The binder covers a mostly helical face of a bacterial KilA-N DNA-binding domain protein, where hydrophobic side chains lie among polar and charged ones, bordered by strands and loops. It is a minibinder of 66 residues, folded into three helices.

Target sequence: MDEIIPVENITSLIYQIRGYKVMLDKDLAELYGVETKRLKEQVRRNMERFPEDFMFELSQDEHENLRSQFATSSWGGTRYVPMAFTEHGVLMLSSVLKSDKAIQVNIQIMRAFTRLRQLVLDSS

Starting binder: QSYLEIFGSKEALRQYEIKYEKIAIAVYTEHLKEFEAKGTEDAKKWAKALRDLIAYFKRELAKLQQ

Predicted complex (target, then binder):
């Protein structure tokens, strides 16, 4: 029962924050079919696998900036602090979530990242 | 290109990318072993997808190390 995720649905969820290409915990959780809090709990239990170039928490200003850019009404207000995952961090999530579905979804996410790389490199 | 601004040099960016490709190969090789052990038709499909990704990352690593 593993659904194919259109590549553009994934690439539309990639933001640039602090110069990194990142995906947010809430969007990743939706793609994996798990609750955001469960995803965050697994990351917190495995913090040694998520140095700052794998995952960082958004500042209040960064969070407010995203809300204003995307016209989202307050998502969780100021109490919700999104985790942002770089390409390294997304890759590492497949190791901590440990389900066949999470791995299958992760493969599709990583294909989207590789396609973005090819487009940026031009020719070839 | 924005990553070049973060890392401050082409060599620092190259080392960051090498690290990424090596981690990707290691993680997906572990996943490949798990899916190959299952032997179901669905697992074989995902094992092939994993092999294709590993091959891609190995090619990118080779380019970076030239």
């Amino acid at each position: 029962m593993d659904e194919i995720i259109p590549v553009e649905n994934i690439t539309s969820l990639i933001y640039q924050i602090r110069g990194y290409k990142v995906m947010l915990d809430k969007d990743l959780a939706e793609l994996y079919g798990v609750e955001t809090k469960r995803l965050k709990e697994q990351v917190r239990r495995n913090m040694e696998r998520f140095p700052e170039d794998f995952m960082f928490e958004l500042s209040q200003d960064e969070h407010e900036n995203l809300r204003s850019q995307f016209a989202t009404s307050s998502w969780g207000g100021t109490r919700y602090v999104p985790m942002a995952f770089t390409e390294h961090g997304v890759l590492m999530l497949s190791s901590v979530l440990k389900s066949d579905k999470a791995i299958q979804v992760n493969i599709q996410i990583m294909r989207a990242f590789t396609r973005l790389r090819q487009l940026v490199l031009d020719s070839s | 290109q924005s990553y070049l601004e973060i890392f401050g040099s082409k060599e620092a960016l190259r080392q960051y990318e090498i690290k990424y490709e090596k981690i990707a190969i290691a993680v997906y090789t572990e996943h490949l072993k798990e899916f190959e052990a299952k032997g179901t038709e669905d697992a074989k499909k995902w094992a092939k997808a994993l092999r294709d990704l590993i091959a891609y990352f190995k090619r990118e690593l080779a380019k970076l190390q030239q």

All structures and binding effects here are model predictions, not experimental findings. Each round mutates the template, meaning the best binder so far, and is compared with it.

## Round 1: His31Asn

In binder helix 2, His31 hydrogen-bonds to target Ser94 and rests against Ile103. How does His31Asn alter recognition of the target?

Predicted recognition worsens, so the template stays. The variant cannot be placed reliably on the target, which leaves the cause open.

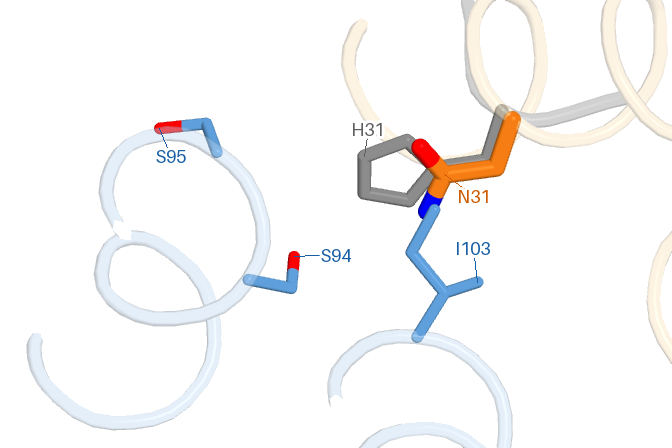
His31Asn, with the old side chain in gray, the new one in orange, and target Ser94, Ser95 and Ile103 in blue. In every panel, a dashed line is a polar contact in that particular model; the discussion ignores those that don't recur across predictions.

## Round 2: Trp46Thr

Trp46, in binder helix 3, lies across target Gln104, Ile107 and Gln108. Would Trp46Thr disrupt binding?

No, predicted binding improves, and this becomes the template. Binder Thr46 and Asp42 both hydrogen-bond to target Gln104, though binder Phe35 loses touch with it. A small polar side chain may suit that glutamine better than a bulky ring does.

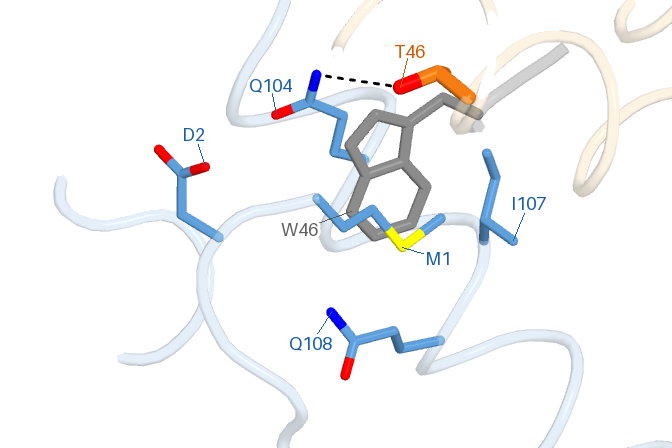
Trp46Thr beside target Gln104, Ile107 and Gln108.

## Round 3: Phe35Tyr

Phe35, in binder helix 2, leans on target Asp100 and Ile103. Would Phe35Tyr make binding worse or better?

Far worse, the model predicts, and Phe35 stays. No dependable pose emerges. The only addition is a hydroxyl, so perhaps this spot takes poorly to a polar group.

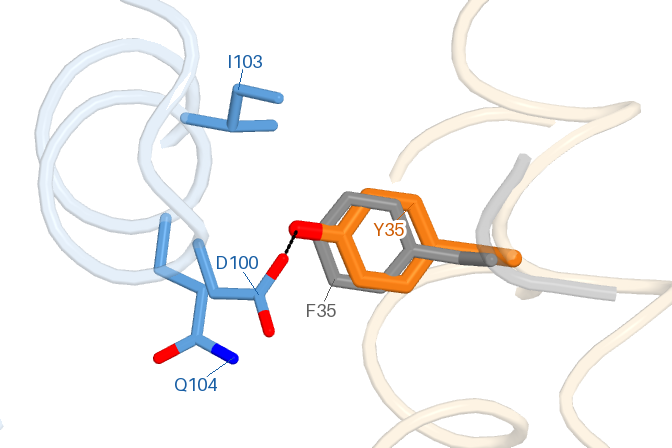
Phe35Tyr with target Asp100, Ile103 and Gln104.

## Round 4: Tyr20Met + His31Asn

Tyr20, in binder helix 2, hydrogen-bonds to target Glu87 and touches His88, Leu91 and Arg117. Binder His31 meets target Ser94 and Ile103. Is binding stronger or weaker with Tyr20Met + His31Asn?

Much weaker in the prediction, and the pair is dropped. The binder shifts, with Met20 touching only target Glu87 and His88, while Asn31 keeps the histidine's partners. Losing the tyrosine's ring and hydroxyl plausibly hurts, but neither mutation is tested alone on this template.

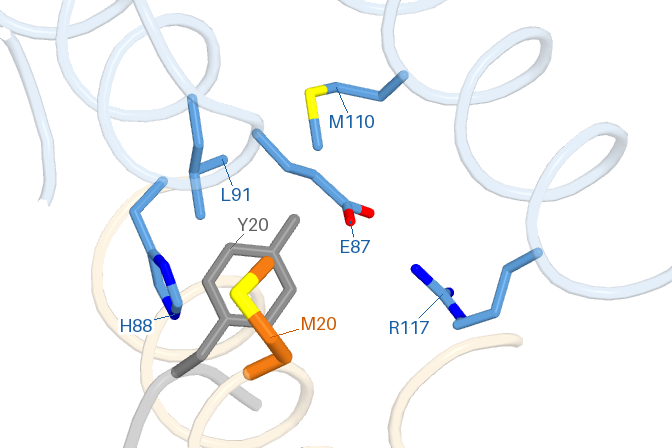
Tyr20Met among target Glu87, His88, Leu91, Met110 and Arg117.

## Round 5: Leu53Gly

Leu53, in binder helix 3, sits against target Ile107. How does Leu53Gly change recognition?

Predicted recognition improves greatly, giving a new template. Glycine hardly reaches the isoleucine, and the binder repositions. Its Tyr3 gains a hydrogen bond to target Glu87 and contact with Leu116 and Arg117, while its Tyr16 and Tyr20 lose hydrogen bonds. Glycine usually destabilises a helix, but removing bulk here may let the whole binder settle more favorably.

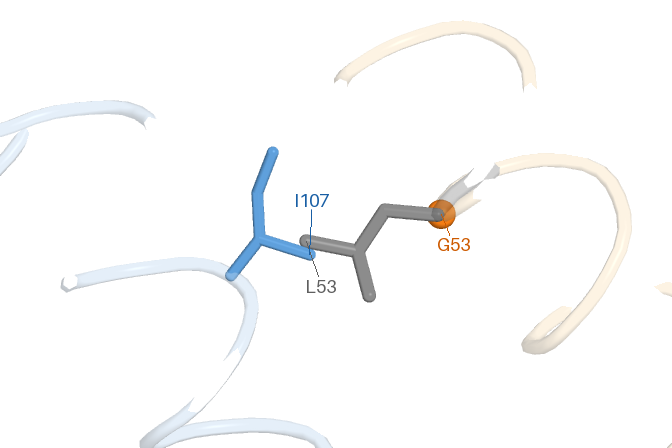
Leu53Gly near target Ile107, with the old binder laid onto the new pose.

## Round 6: Tyr56Glu

Further along binder helix 3, Tyr56 covers target Arg111 and Thr114. Would Tyr56Glu disrupt binding?

Yes, modelled binding suffers, so Tyr56 remains. Despite its potential to pair with arginine, the glutamate finds no lasting partner. The pose moves, and binder Tyr3 loses its hydrogen bond to target Glu87. The ring at 56 probably helps hold the binder's orientation.

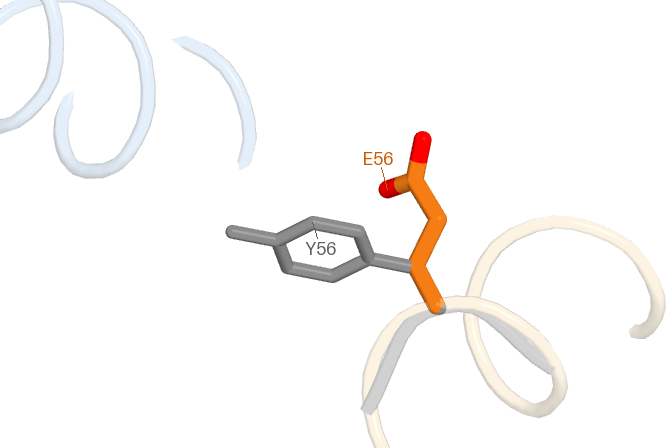
Tyr56Glu, with the old binder laid onto the new pose and no target residue near enough to draw.

## Round 7: Glu17Gln

Glu17, in binder helix 2, forms a salt bridge with target Arg117 and touches Leu121. Would Glu17Gln make binding worse or better?

Neither, by prediction, and the template stands. Gln17 still lies against the arginine and hydrogen-bonds to it, suggesting that the negative charge is dispensable.

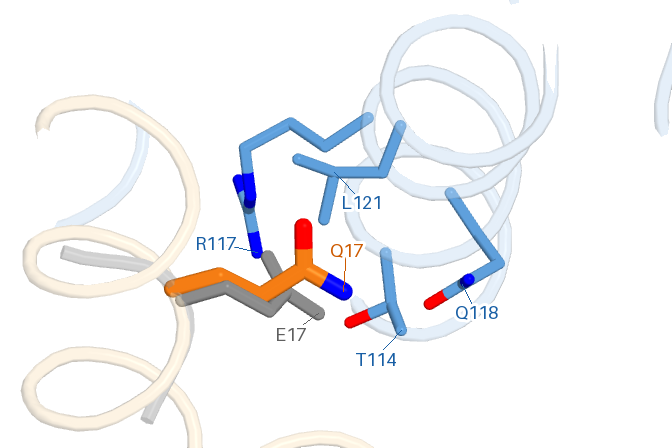
Glu17Gln with target Thr114, Arg117, Gln118 and Leu121.

## Round 8: Lys10Arg + Leu50Ser

Lys10, in binder helix 2, hydrogen-bonds to the backbone of target Ser123. Leu50, in helix 3, nestles against target Ile103 and Ile107. Stronger or weaker: which describes binding with Lys10Arg + Leu50Ser?

Far weaker, as computed, so both are discarded. There is no trustworthy pose to inspect. Serine seems a poor match for the isoleucines, although the arginine could also contribute.

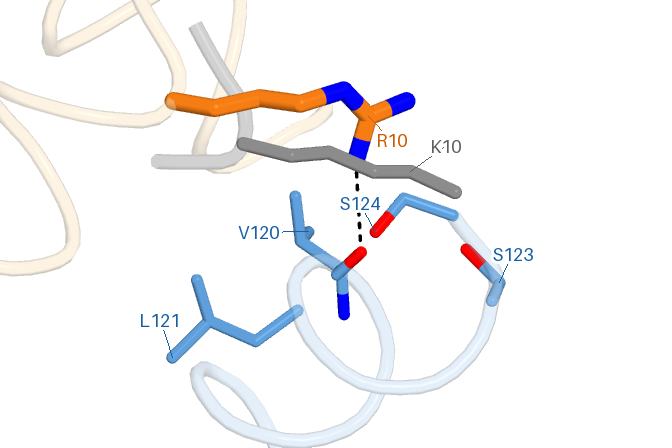
Lys10Arg near target Val120, Leu121, Ser123 and Ser124.

## Round 9: Phe35Asn

Binder Phe35 still rests on target Asp100 and Ile103. What does Phe35Asn do to recognition?

Predicted recognition worsens sharply, and the template is retained. Asn35 only grazes target Asp100, and hydrogen bonds disappear from binder His31 to the target Ser94 backbone and from the binder Ala43 backbone to target Asp100. Together with the tyrosine result, this suggests a preference for a wholly nonpolar ring.

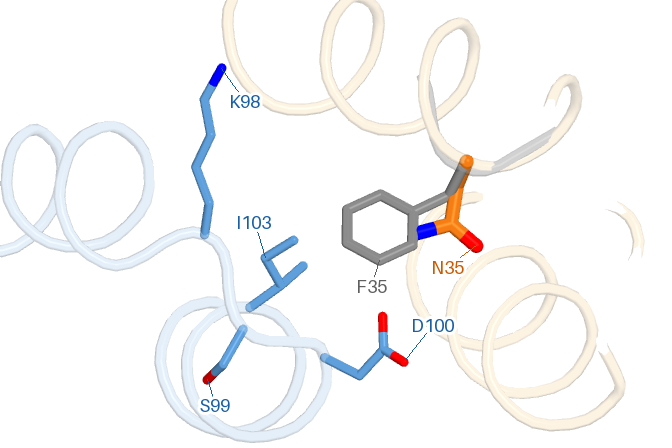
Phe35Asn beside target Lys98, Ser99, Asp100 and Ile103.

## Round 10: Glu17Ser + Ile23Leu

Binder Glu17 pairs with target Arg117 and contacts Leu121, while binder Ile23, also in helix 2, just brushes target His88 and Leu91. Would Glu17Ser + Ile23Leu disrupt binding?

No, predicted binding is greatly enhanced, and both enter the template. Ser17 hydrogen-bonds to the arginine, Leu23 sits firmly against target His88 and Leu91, and binder Tyr20 reaches target Phe113. Leucine's different branching may fit this surface better, but the credit belongs to the pair.

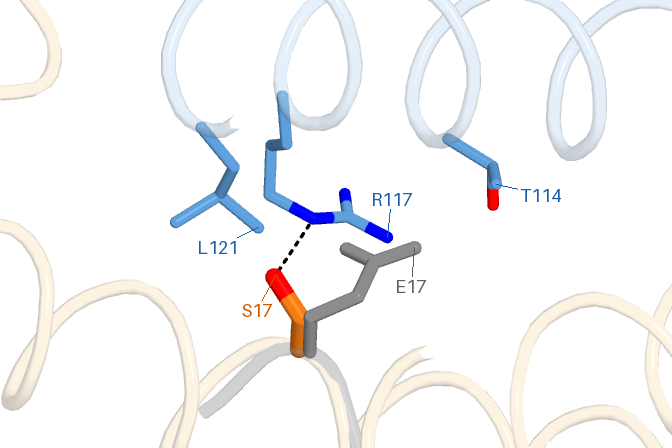
Glu17Ser with target Thr114, Arg117 and Leu121.

## Round 11: Leu50Trp

Binder Leu50 contacts target Ile103 and Ile107. Would Leu50Trp make for worse binding or better?

Worse in the model, so leucine stays. Trp50 touches target Ser94 and Ile103 but leaves Ile107, and binder Tyr20 loses its hold on target Phe113 and the Met110 backbone. The large ring may disturb the fit well beyond its own site.

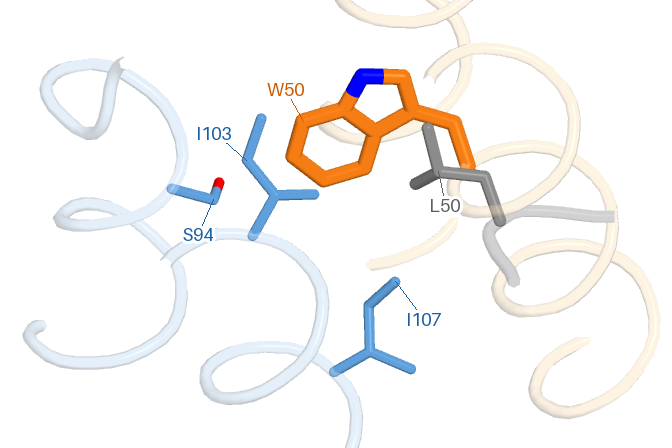
Leu50Trp against target Ser94, Ile103 and Ile107.

## Round 12: Leu4Phe + Leu50Asn

Leu4, in binder helix 1, touches target Val120, and binder Leu50 spans target Ile103 and Ile107. Does Leu4Phe + Leu50Asn bind more strongly or more weakly?

Much more weakly, by prediction, and neither is kept. Both new side chains merely skim the old partners. Lost hydrophobic packing is a likely cause, though the cost cannot be divided between the sites.

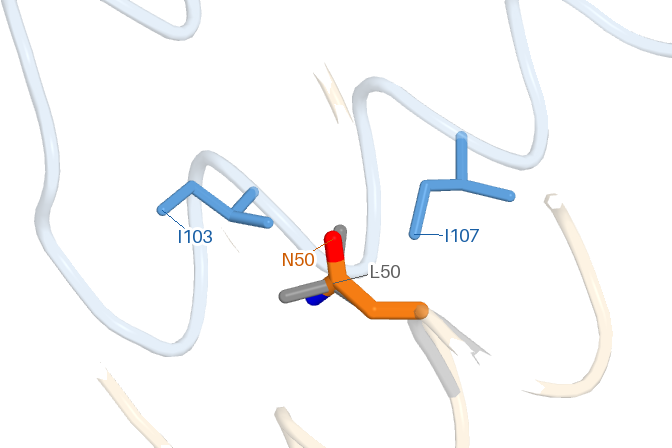
Leu50Asn beside target Ile103 and Ile107.

## Round 13: Lys10Met

Binder Lys10 donates a hydrogen bond to the backbone of target Ser123. How does Lys10Met affect recognition?

Predicted recognition is essentially unchanged, and the template stays. Met10 lies on target Val120 and Leu121 instead, while binder Leu4 loses that valine. The gains and losses may simply cancel.

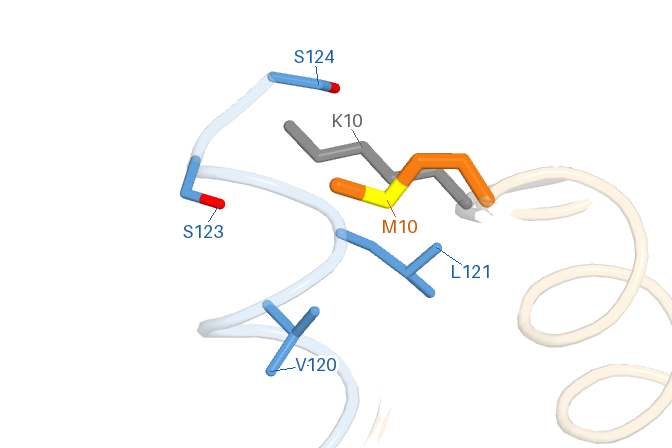
Lys10Met with target Val120, Leu121, Ser123 and Ser124.

## Round 14: Tyr3Ile

Tyr3, in binder helix 1, hydrogen-bonds to target Glu87 and tucks among Lys21, Leu116, Arg117 and Val120. Would Tyr3Ile disrupt binding?

Yes, binding is expected to weaken, so Tyr3 remains. Ile3 retains only target Lys21 and Val120, and binder Tyr16 comes away from target Glu87 and His88. Isoleucine probably lacks the reach to span this patch, and it has no hydroxyl to offer.

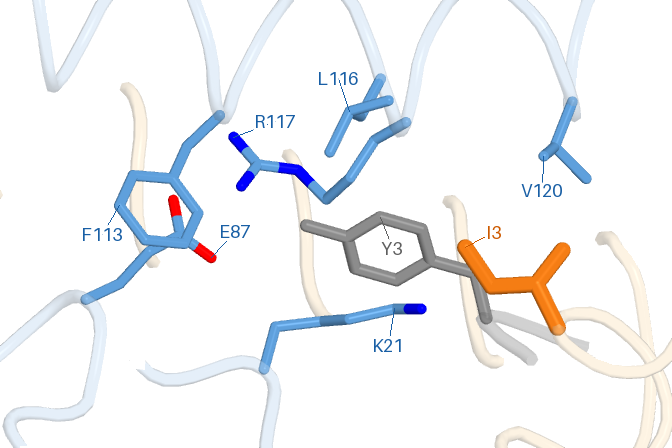
Tyr3Ile among target Lys21, Glu87, Leu116, Arg117 and Val120.

## Round 15: Glu5Gly

Glu5, in binder helix 1, has no consistent partner on the target. Would Glu5Gly leave binding worse or better?

Neither, according to the model, and the template holds. Gly5 makes no lasting contact either, which probably explains why the swap matters so little.

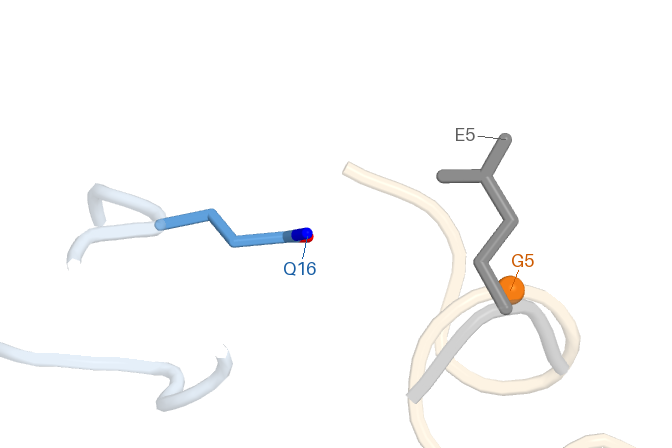
Glu5Gly near target Gln16.

## Round 16: Ser2Phe + Tyr3Trp

In binder helix 1, Ser2 scarcely meets target Gln16 and Lys21. Its neighbour Tyr3 hydrogen-bonds to target Glu87 amid Lys21, Leu116, Arg117 and Val120. Is binding stronger or weaker with Ser2Phe + Tyr3Trp?

Weaker, as modelled, and the pair is set aside. Phe2 settles on target Gln16 and Lys21. Binder Trp3 gains target Phe113 but gives up Val120 and the Glu87 hydrogen bond. Those losses may outweigh the added packing, though neither mutation is isolated.

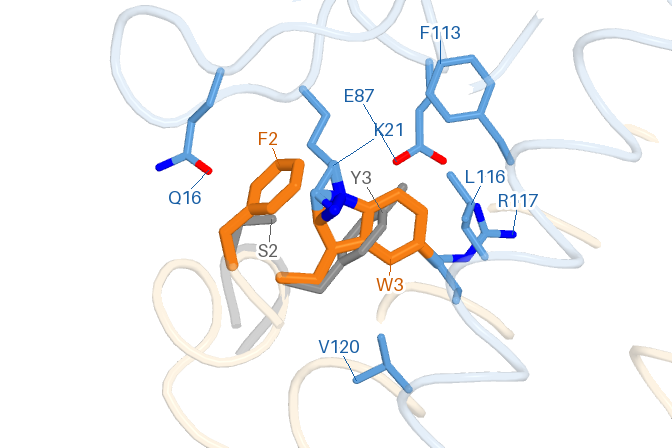
Ser2Phe + Tyr3Trp with target Gln16, Lys21, Glu87, Phe113 and Val120.

## Round 17: His31Asn

Binder His31 now hydrogen-bonds to both the side chain and backbone of target Ser94, and touches Ser95 and Ile103. How does His31Asn alter recognition on this template?

Predicted recognition is about the same, so histidine stays. Asn31 preserves the hydrogen bonding but not the packing, while binder Ala24 and Tyr28 pick up target Leu91 and Met110, respectively. This mutation hurt in round 1, so its effect seems to depend on the surrounding interface.

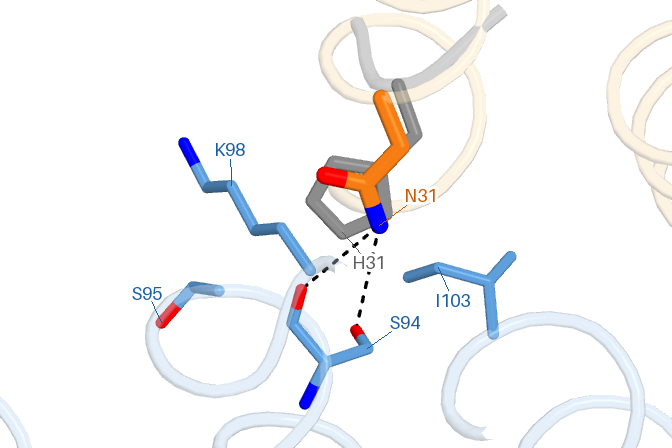
His31Asn beside target Ser94, Ser95, Lys98 and Ile103.

## Round 18: Tyr28Leu + Lys45Arg

Tyr28, in binder helix 2, contacts target Leu91 and Ile107 and hydrogen-bonds to Asn106 and the adjoining backbone. Lys45, in binder helix 3, lightly touches target Asp2 and Gln104. Would Tyr28Leu + Lys45Arg disrupt binding?

No, computed binding looks undisturbed, and the template is unchanged. Leu28 rests on target Met110, and binder Arg45 forms a salt bridge with target Asp100. These may compensate for the tyrosine's lost contacts.

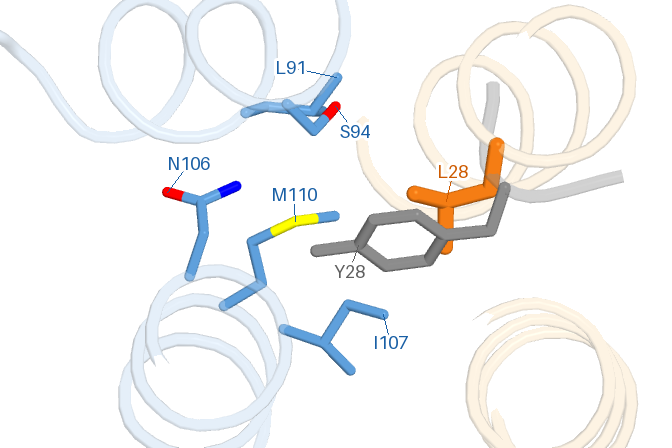
Tyr28Leu with target Leu91, Asn106, Ile107 and Met110.

## What this target wants

The best design carries Glu17Ser + Ile23Leu + Trp46Thr + Leu53Gly. It has a confidently modelled interface and is predicted to bind far better than the starting binder.

Final binder: QSYLEIFGSKEALRQYSIKYEKLAIAVYTEHLKEFEAKGTEDAKKTAKALRDGIAYFKRELAKLQQ

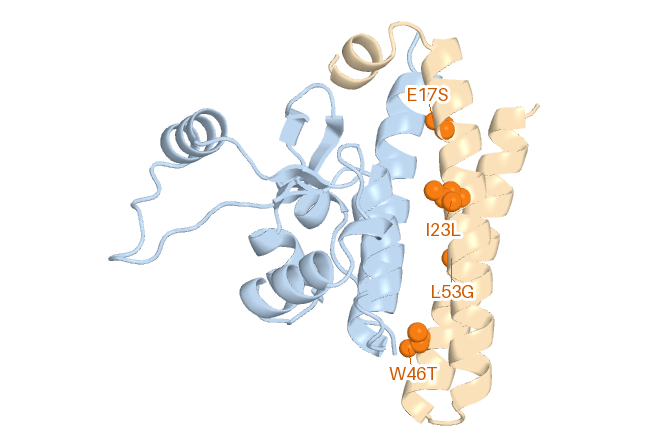
The whole final complex, with the target pale blue, the binder pale orange and side chains that differ from the start as orange spheres.

The predictions favor aromatic anchors across all three binder helices: Tyr3 reaching target Glu87, Phe35 against target Ile103, and Tyr56 over target Arg111 and Thr114. Binder Tyr20 also looks important, though it was changed only in a pair. Medium-sized hydrophobic side chains appear to suit the middle of the face, with binder Leu50 on target Ile103 and Ile107, and binder Leu23 on target His88 and Leu91.

Elsewhere, the predictions favor small residues: threonine at binder position 46 for target Gln104, glycine at 53, apparently to make room, and serine at 17 for target Arg117, a gain shared with binder Leu23. Position 31 can hydrogen-bond to target Ser94 as histidine or, in the final setting, asparagine. Binder positions 5 and 10 have some latitude, as do 28 and 45 when changed together.

The changes to avoid, as modelled, are polar groups at binder position 35, glutamate at 56, isoleucine at 3 and tryptophan at 50. Polar residues at 50 and extra bulk at 2 and 3 also look unfavorable, though that evidence comes from paired mutations.